Q: What chemical problem does this site pose for a binder?

A: The target is UPF0102 protein F4X65_08335 from Chloroflexota. The site combines a loop bearing proline and tryptophan with a helical surface of arginines, amides and small residues, so a binder must cover nonpolar patches while satisfying the charged and polar groups beside them. All structures and outcomes here are computed predictions, and real binding may differ.

Q: The target sequence is: MAKSRVQLGKRGEDLAAGFLRSAGCDILTANYRCPWGEIDLVARDGEELAFVEVRTRRSVAYGSPQESITRRKAGNLVATAQHFLQNHEPFEVDLANACKVSNEIQWRIDLVSICLTKGSGSPQIDHIKYAVQS

The starting binder, a nanobody, is: QVQLQESGGGLVEAGGSLRLSCLGSGLISSLLVMGWFRQAPGKEREFVASIFLSDDVTNYADSVKGRFTISRDNAKNTVYLQMSSLKPEDTAVYYCAGLRKTLGDVWGQGTQVTVSS

Predicted starting complex, target first:
């Protein structure tokens, strides 16, 4: 029986979190939800707060050039990030200290794309910073 | 300050159509996105549809895709939900909501939609 989309997505999110930590990010929360959408991971990357969309799929014989986020998904991610920034209170001091360039919280939306390969054992992980352009 | 007021709810036969309106007043320019949510008796409030005010990009819950359309009229500060092919499971209180850029969510009072079989 093939793995469910839920289990594939959870494995991908775990891999993305591990990748981001190894790159020096702090993972602040996972699976943040609000009325307007969801964010898979919220991470602190130095002086910026990164709102991360995780995309996971099984390997194919060829790579995919389609590592973009659709306009519809981008809008949902922006709305959800904005909701987080306005309503996230337990870590406001740490967020302000970590992201306080010009007395504003600096933030971005990233894509982490994970391609799992059945035979190789090593996933391919691509981290696209600023995946949603202003 | 932003205030939202829904209208257009009522009783409708299954298969019928209804249009909900959400009139915004106050500092409408502070809104990033507006949308519709619904709550059936004994259930959690759920997302129905949204529209981004910068570019009119829309999103829909899977349960209403192809049957409901969200749109807006900037001159009237109004967002609409056109509902078609209504089903008894669409029965709920429908809420208009908006996300402000800096002050969090605003919600209307809700309007009842009842779909009879």
């Amino acid at each position: 029986m093939a793995k469910s989309r839920v289990q594939l997505g959870k494995r991908g999110e775990d891999l993305a979190a591990g990748f981001l930590r190894s790159a020096g990010c702090d993972i602040l929360t996972a699976n943040y939800r609000c009325p307007w959408g969801e964010i898979d991971l919220v991470a602190r990357d130095g002086e910026e707060l990164a709102f991360v969309e995780v995309r996971t799929r099984r390997s194919v014989a060829y790579g995919s050039p389609q590592e973009s986020i659709t306009r519809r998904k981008a809008g949902n991610l922006v709305a959800t990030a904005q909701h987080f920034l306005q309503n996230h209170e337990p870590f406001e001091v740490d967020l302000a200290n970590a992201c306080k360039v010009s007395n504003e919280i600096q933030w971005r939306i990233d894509l982490v794309s994970i391609c799992l390969t059945k035979g190789s054992g090593s996933p391919q992980i691509d981290h696209i910073k600023y995946a949603v352009q202003s | 300050q932003v205030q939202l007021q829904e209208s257009g709810g009522g009783l409708v036969e299954a298969g019928g159509s209804l249009r909900l309106s959400c009139l915004g007043s106050g500092l409408i320019s502070s809104l990033l996105v507006m949308g519709w949510f619904r709550q059936a008796p004994g259930k959690e409030r759920e997302f129905v549809a949204s529209i981004f005010l910068s570019d009119d990009v829309t999103n829909y819950a899977d349960s209403v895709k192809g049957r409901f359309t969200i749109s807006r009229d900037n001159a009237k500060n109004t967002v609409y939900l056109q509902m078609s092919s209504l089903k008894p499971e669409d029965t709920a209180v429908y809420y208009c909501a908006g996300l402000r850029k800096t002050l969090g969510d605003v919600w209307g009072q809700g309007t009842q939609v009842t779909v009879s079989s």

Numbering is sequential along each chain. How do the two meet?

A: The binder's framework and CDR3 surround the target's P35 and W36. CDR2 faces the target's R71, R72, G75 and N76, CDR1 reaches its A79, and the CDR3 backbone meets its Q86. Each step changes the parent, meaning the best binder so far, and is compared with it.

Q: The first step combines G35D and R100V. G35 in CDR1 grazes the target's W36, and the backbone of R100 in CDR3 hydrogen-bonds to the target's Q86. What happens?

A: Predicted affinity falls sharply, and the parent stays. The variant has no reliable placement. Aspartate may force a charge against the tryptophan, though the valine could also contribute.

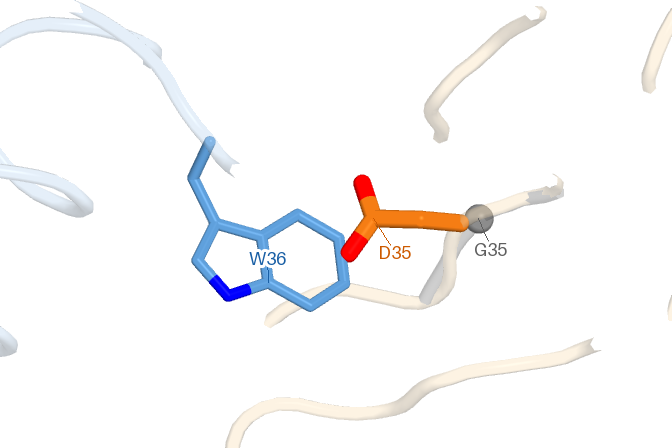
G35D near the target's W36, overlaid on the parent's pose, with old side chains gray, new ones orange and target residues blue. These views use one predicted model apiece and draw its polar contacts as dashes; the description keeps to bonds found in a majority of the models.

Q: What about V57Y? This CDR2 valine rests against the target's R71 and R72.

A: The calculation disfavors it, so valine stays. The binding mode becomes uncertain, leaving no contacts to explain why.

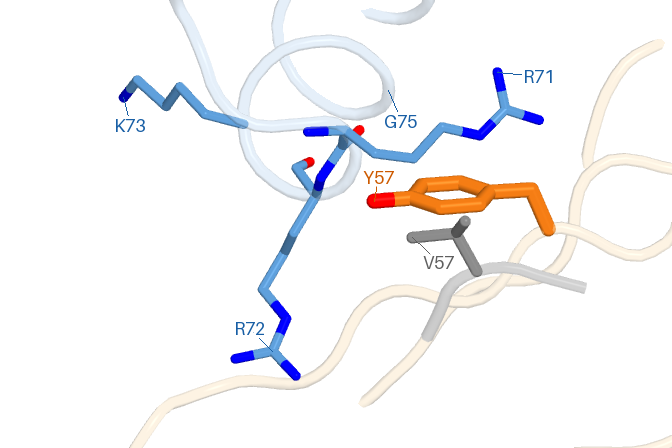
V57Y beside the target's R71, R72, K73 and G75.

Q: Next come N59K and T102E. N59 in CDR2 touches the target's R72 and hydrogen-bonds to its N76, while T102 in CDR3 brushes its Q86.

A: Predicted affinity is essentially unchanged, and the parent is kept. K59 lies against N76 without the hydrogen bond, E102 skims the target's Q82 and Q86, and the binder's K101 loses its backbone bond to Q86. The contacts do not show why these losses cost so little.

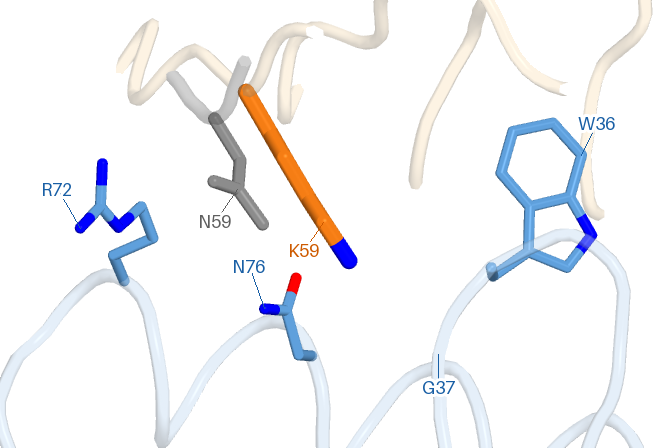
N59K with the target's W36, G37, R72 and N76.

Q: And N59D, at that same asparagine by the target's R72 and N76?

A: This is predicted to strengthen binding, and the variant becomes the parent. Aspartate keeps both contacts and adds a salt bridge to R72. It is nearly the shape of asparagine, so it probably supplies a complementary charge without disturbing the fit.

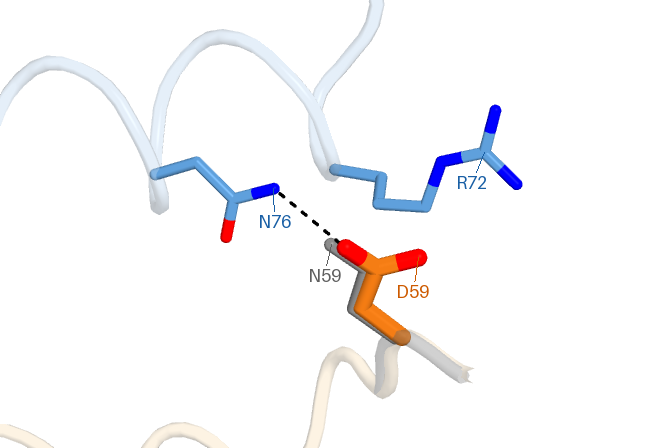
N59D beside the target's R72 and N76.

Q: D105 in CDR3 hydrogen-bonds to the target's W36. What does D105G do?

A: The modelled interface deteriorates badly, so the change is dropped. No dependable pose emerges. Glycine has no side chain to accept a hydrogen bond from the indole NH, and it may also loosen the loop.

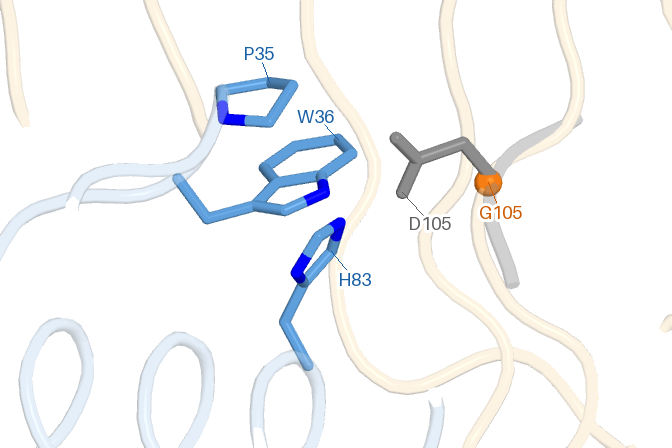
D105G overlaid on the parent's pose, with the target's P35, W36 and H83.

Q: Take L99E with L103Y, both in CDR3. L99 lies against the target's W36 and A79, and L103 only grazes its Q86.

A: The pair is strongly disfavored by the calculation and discarded. The binder cannot be placed with confidence. Putting a carboxylate into a nonpolar contact is a plausible cause, but the tyrosine's share is unknown.

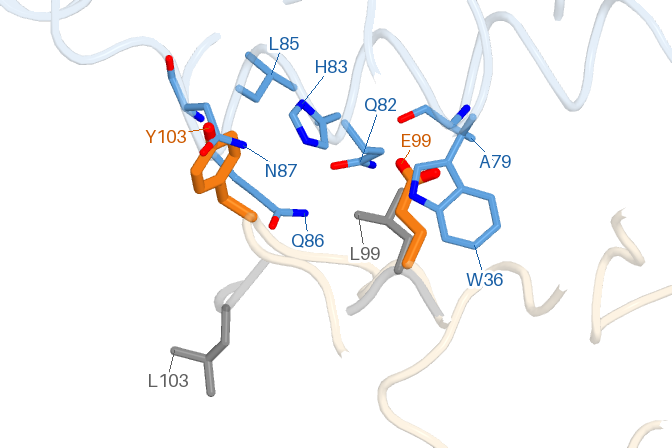
L99E and L103Y overlaid on the parent's pose, near the target's W36, A79, H83 and Q86.

Q: How about F52L with L103F? F52 in CDR2 covers the target's G75 and A79, and L103 still brushes its Q86.

A: Predicted affinity drops steeply, and neither is kept. L52 hardly reaches G75, and F103 remains marginal at Q86. New contacts from the binder's V33 to A79 and its S50 to the target's W36 do not compensate. Glycine and alanine leave a shallow patch on the helix that a broad ring probably covers better, although L103F may contribute to the loss.

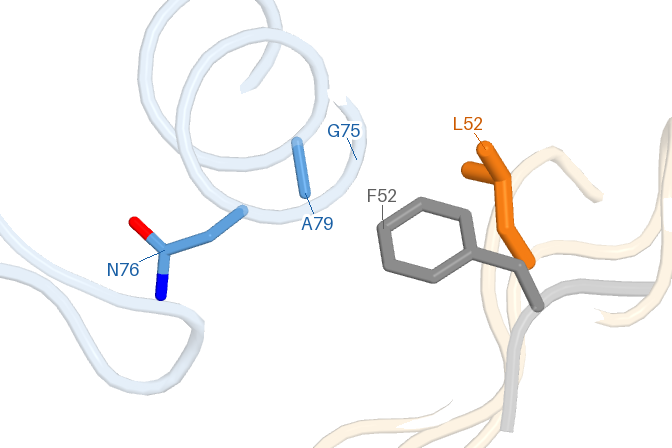
F52L facing the target's G75, N76 and A79.

Q: Now K101Q and D105I, in CDR3. The K101 backbone bonds to the target's Q86, and D105 bonds to its W36.

A: Together they are predicted to weaken binding greatly, so the parent stands. The pose is unresolved. Isoleucine, like glycine, lacks a side-chain acceptor for W36, which could be enough, but K101Q is not isolated.

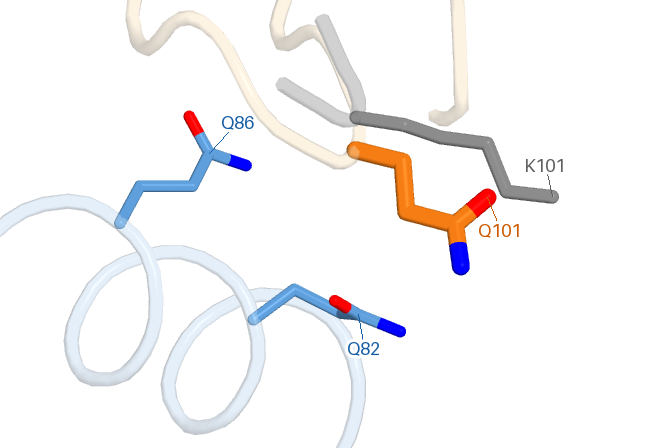
K101Q overlaid on the parent's pose, with the target's Q82 and Q86.

Q: What of R100G with L103N? R100 bonds to the target's Q86 through its backbone, and L103 makes only glancing contact there.

A: The modelled interface improves, and both changes pass into the new parent. G100 retains the backbone bond, and N103 adds its own to Q86. Glycine and asparagine tolerate unusual backbone angles, so they may help CDR3 curl around the glutamine. The credit cannot be divided between them.

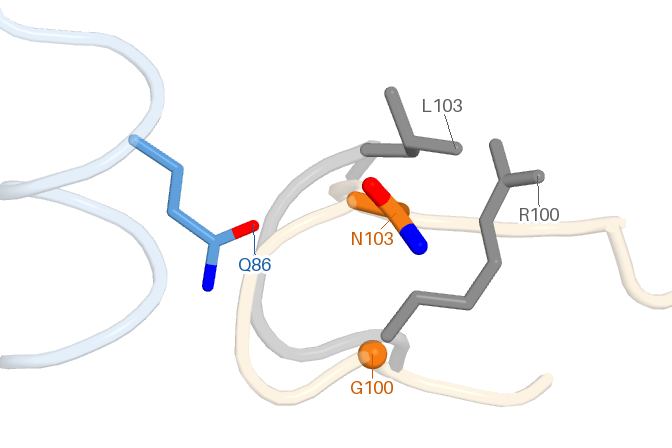
R100G and L103N around the target's Q86.

Q: Consider L32P and G98I. L32 in CDR1 contacts the target's A79 and Q82, and G98 in CDR3 just touches its W36.

A: The calculation heavily disfavors this variant, and it is set aside. No convincing complex forms. Proline could distort CDR1 and give up leucine's reach, isoleucine could crowd the tryptophan, or both.

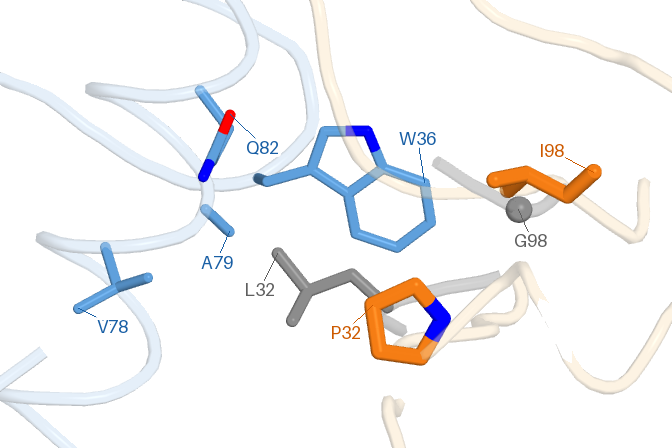
L32P and G98I overlaid on the parent's pose, with the target's W36, V78, A79 and Q82.

Q: D59 has a salt bridge to the target's R72 and a hydrogen bond to its N76. How does D59W fare?

A: Predicted affinity falls a long way, so aspartate stays. Tryptophan touches both residues but forms neither bond. Lysine also lacks those bonds and was tolerated in an earlier pair, so the ring's bulk may add to the cost of losing the charge.

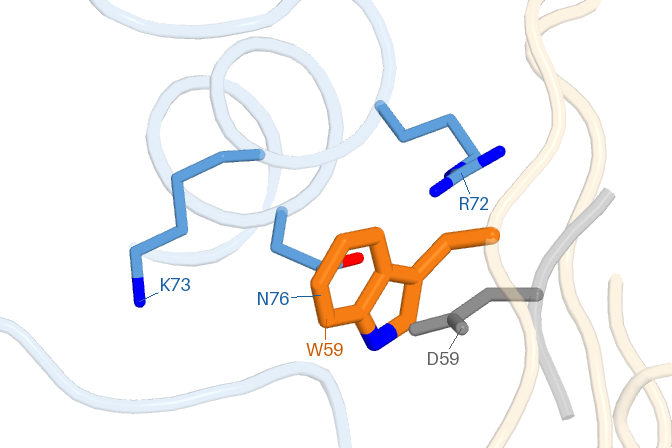
D59W beside the target's R72, K73 and N76.

Q: V57Y returns, now with D105E. V57 rests against the target's R71 and R72, and in this parent D105 hydrogen-bonds to its W36 and H83.

A: The combination is favored by the calculation and becomes the parent. Y57 lies along both arginines, and E105 keeps the W36 bond. The H83 bond is lost, as is the one from the binder's D59 to the target's N76. An aromatic ring can pair well with arginine, yet V57Y alone was disfavored in the starting binder. Either E105 or the changes adopted since then may account for the difference.

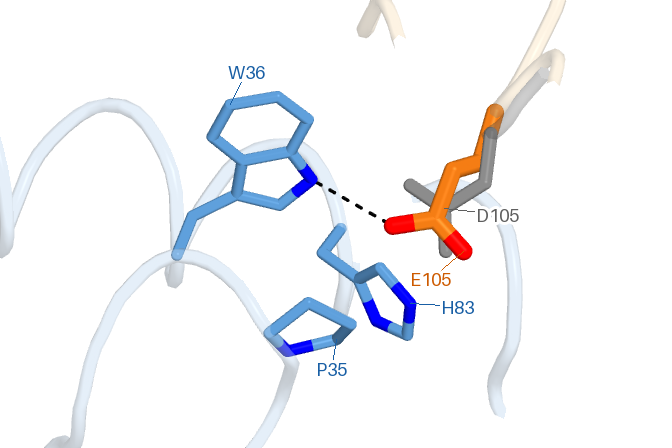
D105E with the target's P35, W36 and H83.

Q: Then what does Y57S do to that tyrosine along the target's R71 and R72?

A: It is predicted to weaken binding, and tyrosine is retained. Serine makes no lasting contact with the target, although the binder's D59 regains its bond to the target's N76. In this parent, covering the arginines seems worth more than that bond.

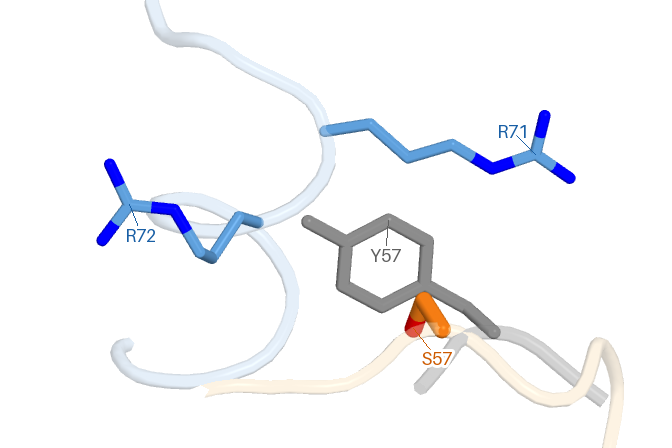
Y57S near the target's R71 and R72.

Q: Next are G104H and E105Q in CDR3. The G104 backbone bonds to the target's Q86, and E105 bonds to its W36.

A: The modelled interface deteriorates severely, and the parent is unchanged. The binder's position becomes uncertain. Glutamine can still accept a hydrogen bond, so perhaps the charge matters, or histidine strains a turn that suits glycine.

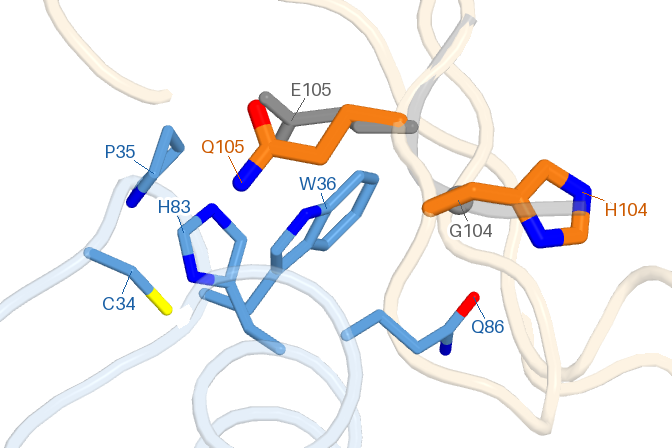
G104H and E105Q overlaid on the parent's pose, near the target's P35, W36, H83 and Q86.

Q: What about G35Y alone, at the CDR1 glycine that grazes the target's W36?

A: A large fall in predicted affinity rules it out. There is no trustworthy pose. Together with the earlier variant carrying aspartate here, this suggests that glycine leaves room the tryptophan needs.

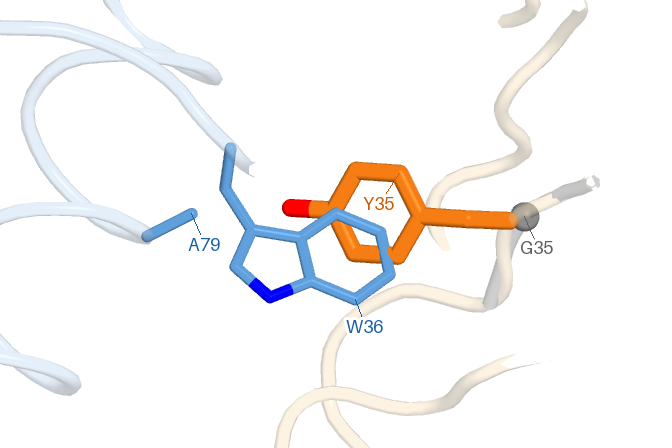
G35Y overlaid on the parent's pose, with the target's W36 and A79.

Q: And G100E with K101Y? Both CDR3 residues make backbone bonds to the target's Q86, and K101 also leans on its Q82.

A: They are predicted to weaken binding considerably and are not adopted. No pose is well defined. Either replacement might disturb the loop shape that presents the backbone to Q86.

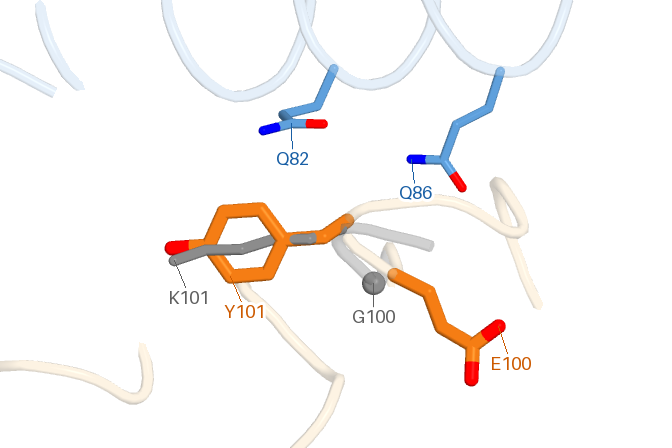
G100E and K101Y overlaid on the parent's pose, with the target's Q82 and Q86.

Q: Which design is best overall?

A: The one carrying V57Y, N59D, R100G, L103N and D105E. Its predicted affinity is far above that of the start, and its interface is modelled with confidence.

Its sequence is: QVQLQESGGGLVEAGGSLRLSCLGSGLISSLLVMGWFRQAPGKEREFVASIFLSDDYTDYADSVKGRFTISRDNAKNTVYLQMSSLKPEDTAVYYCAGLGKTNGEVWGQGTQVTVSS

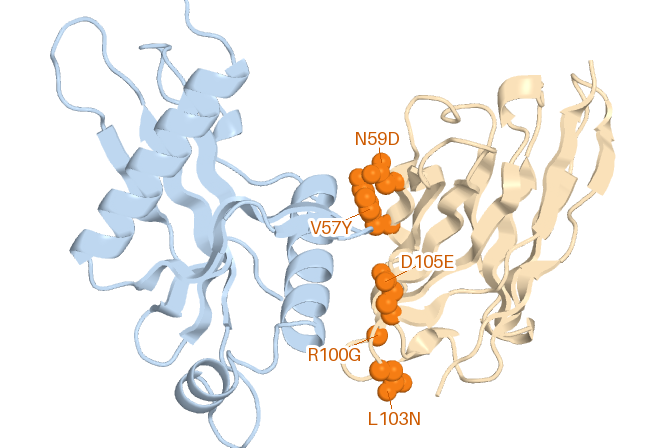
The final complex, with the target pale blue, the binder pale orange and the side chains that differ from the start as orange spheres.

Q: What does this target want from a binder?

A: The predictions favor a nonpolar cradle for the target's P35 and W36, built from the binder's V33, F37, A97, L99 and W107. Glycine at binder position 35 appears to leave the necessary room, and a carboxylate at 105 accepts the tryptophan's hydrogen bond.

Along the helix, they favor the binder's L32 and F52 over the patch around the target's A79. The target's R71 and R72 are met by acids at binder positions 55 and 59, with tyrosine at 57 helpful in the final setting. The target's Q86 is held by the backbone of the binder's G100, K101, N103 and G104, so loop shape probably matters most there.

The predictions argue against bulk at binder position 35, tryptophan at 59, serine at 57 and loss of the acid at 105. On the weaker evidence of paired changes, they also discourage charge at 99, a smaller side chain at 52, proline at 32 and replacing the CDR3 glycines.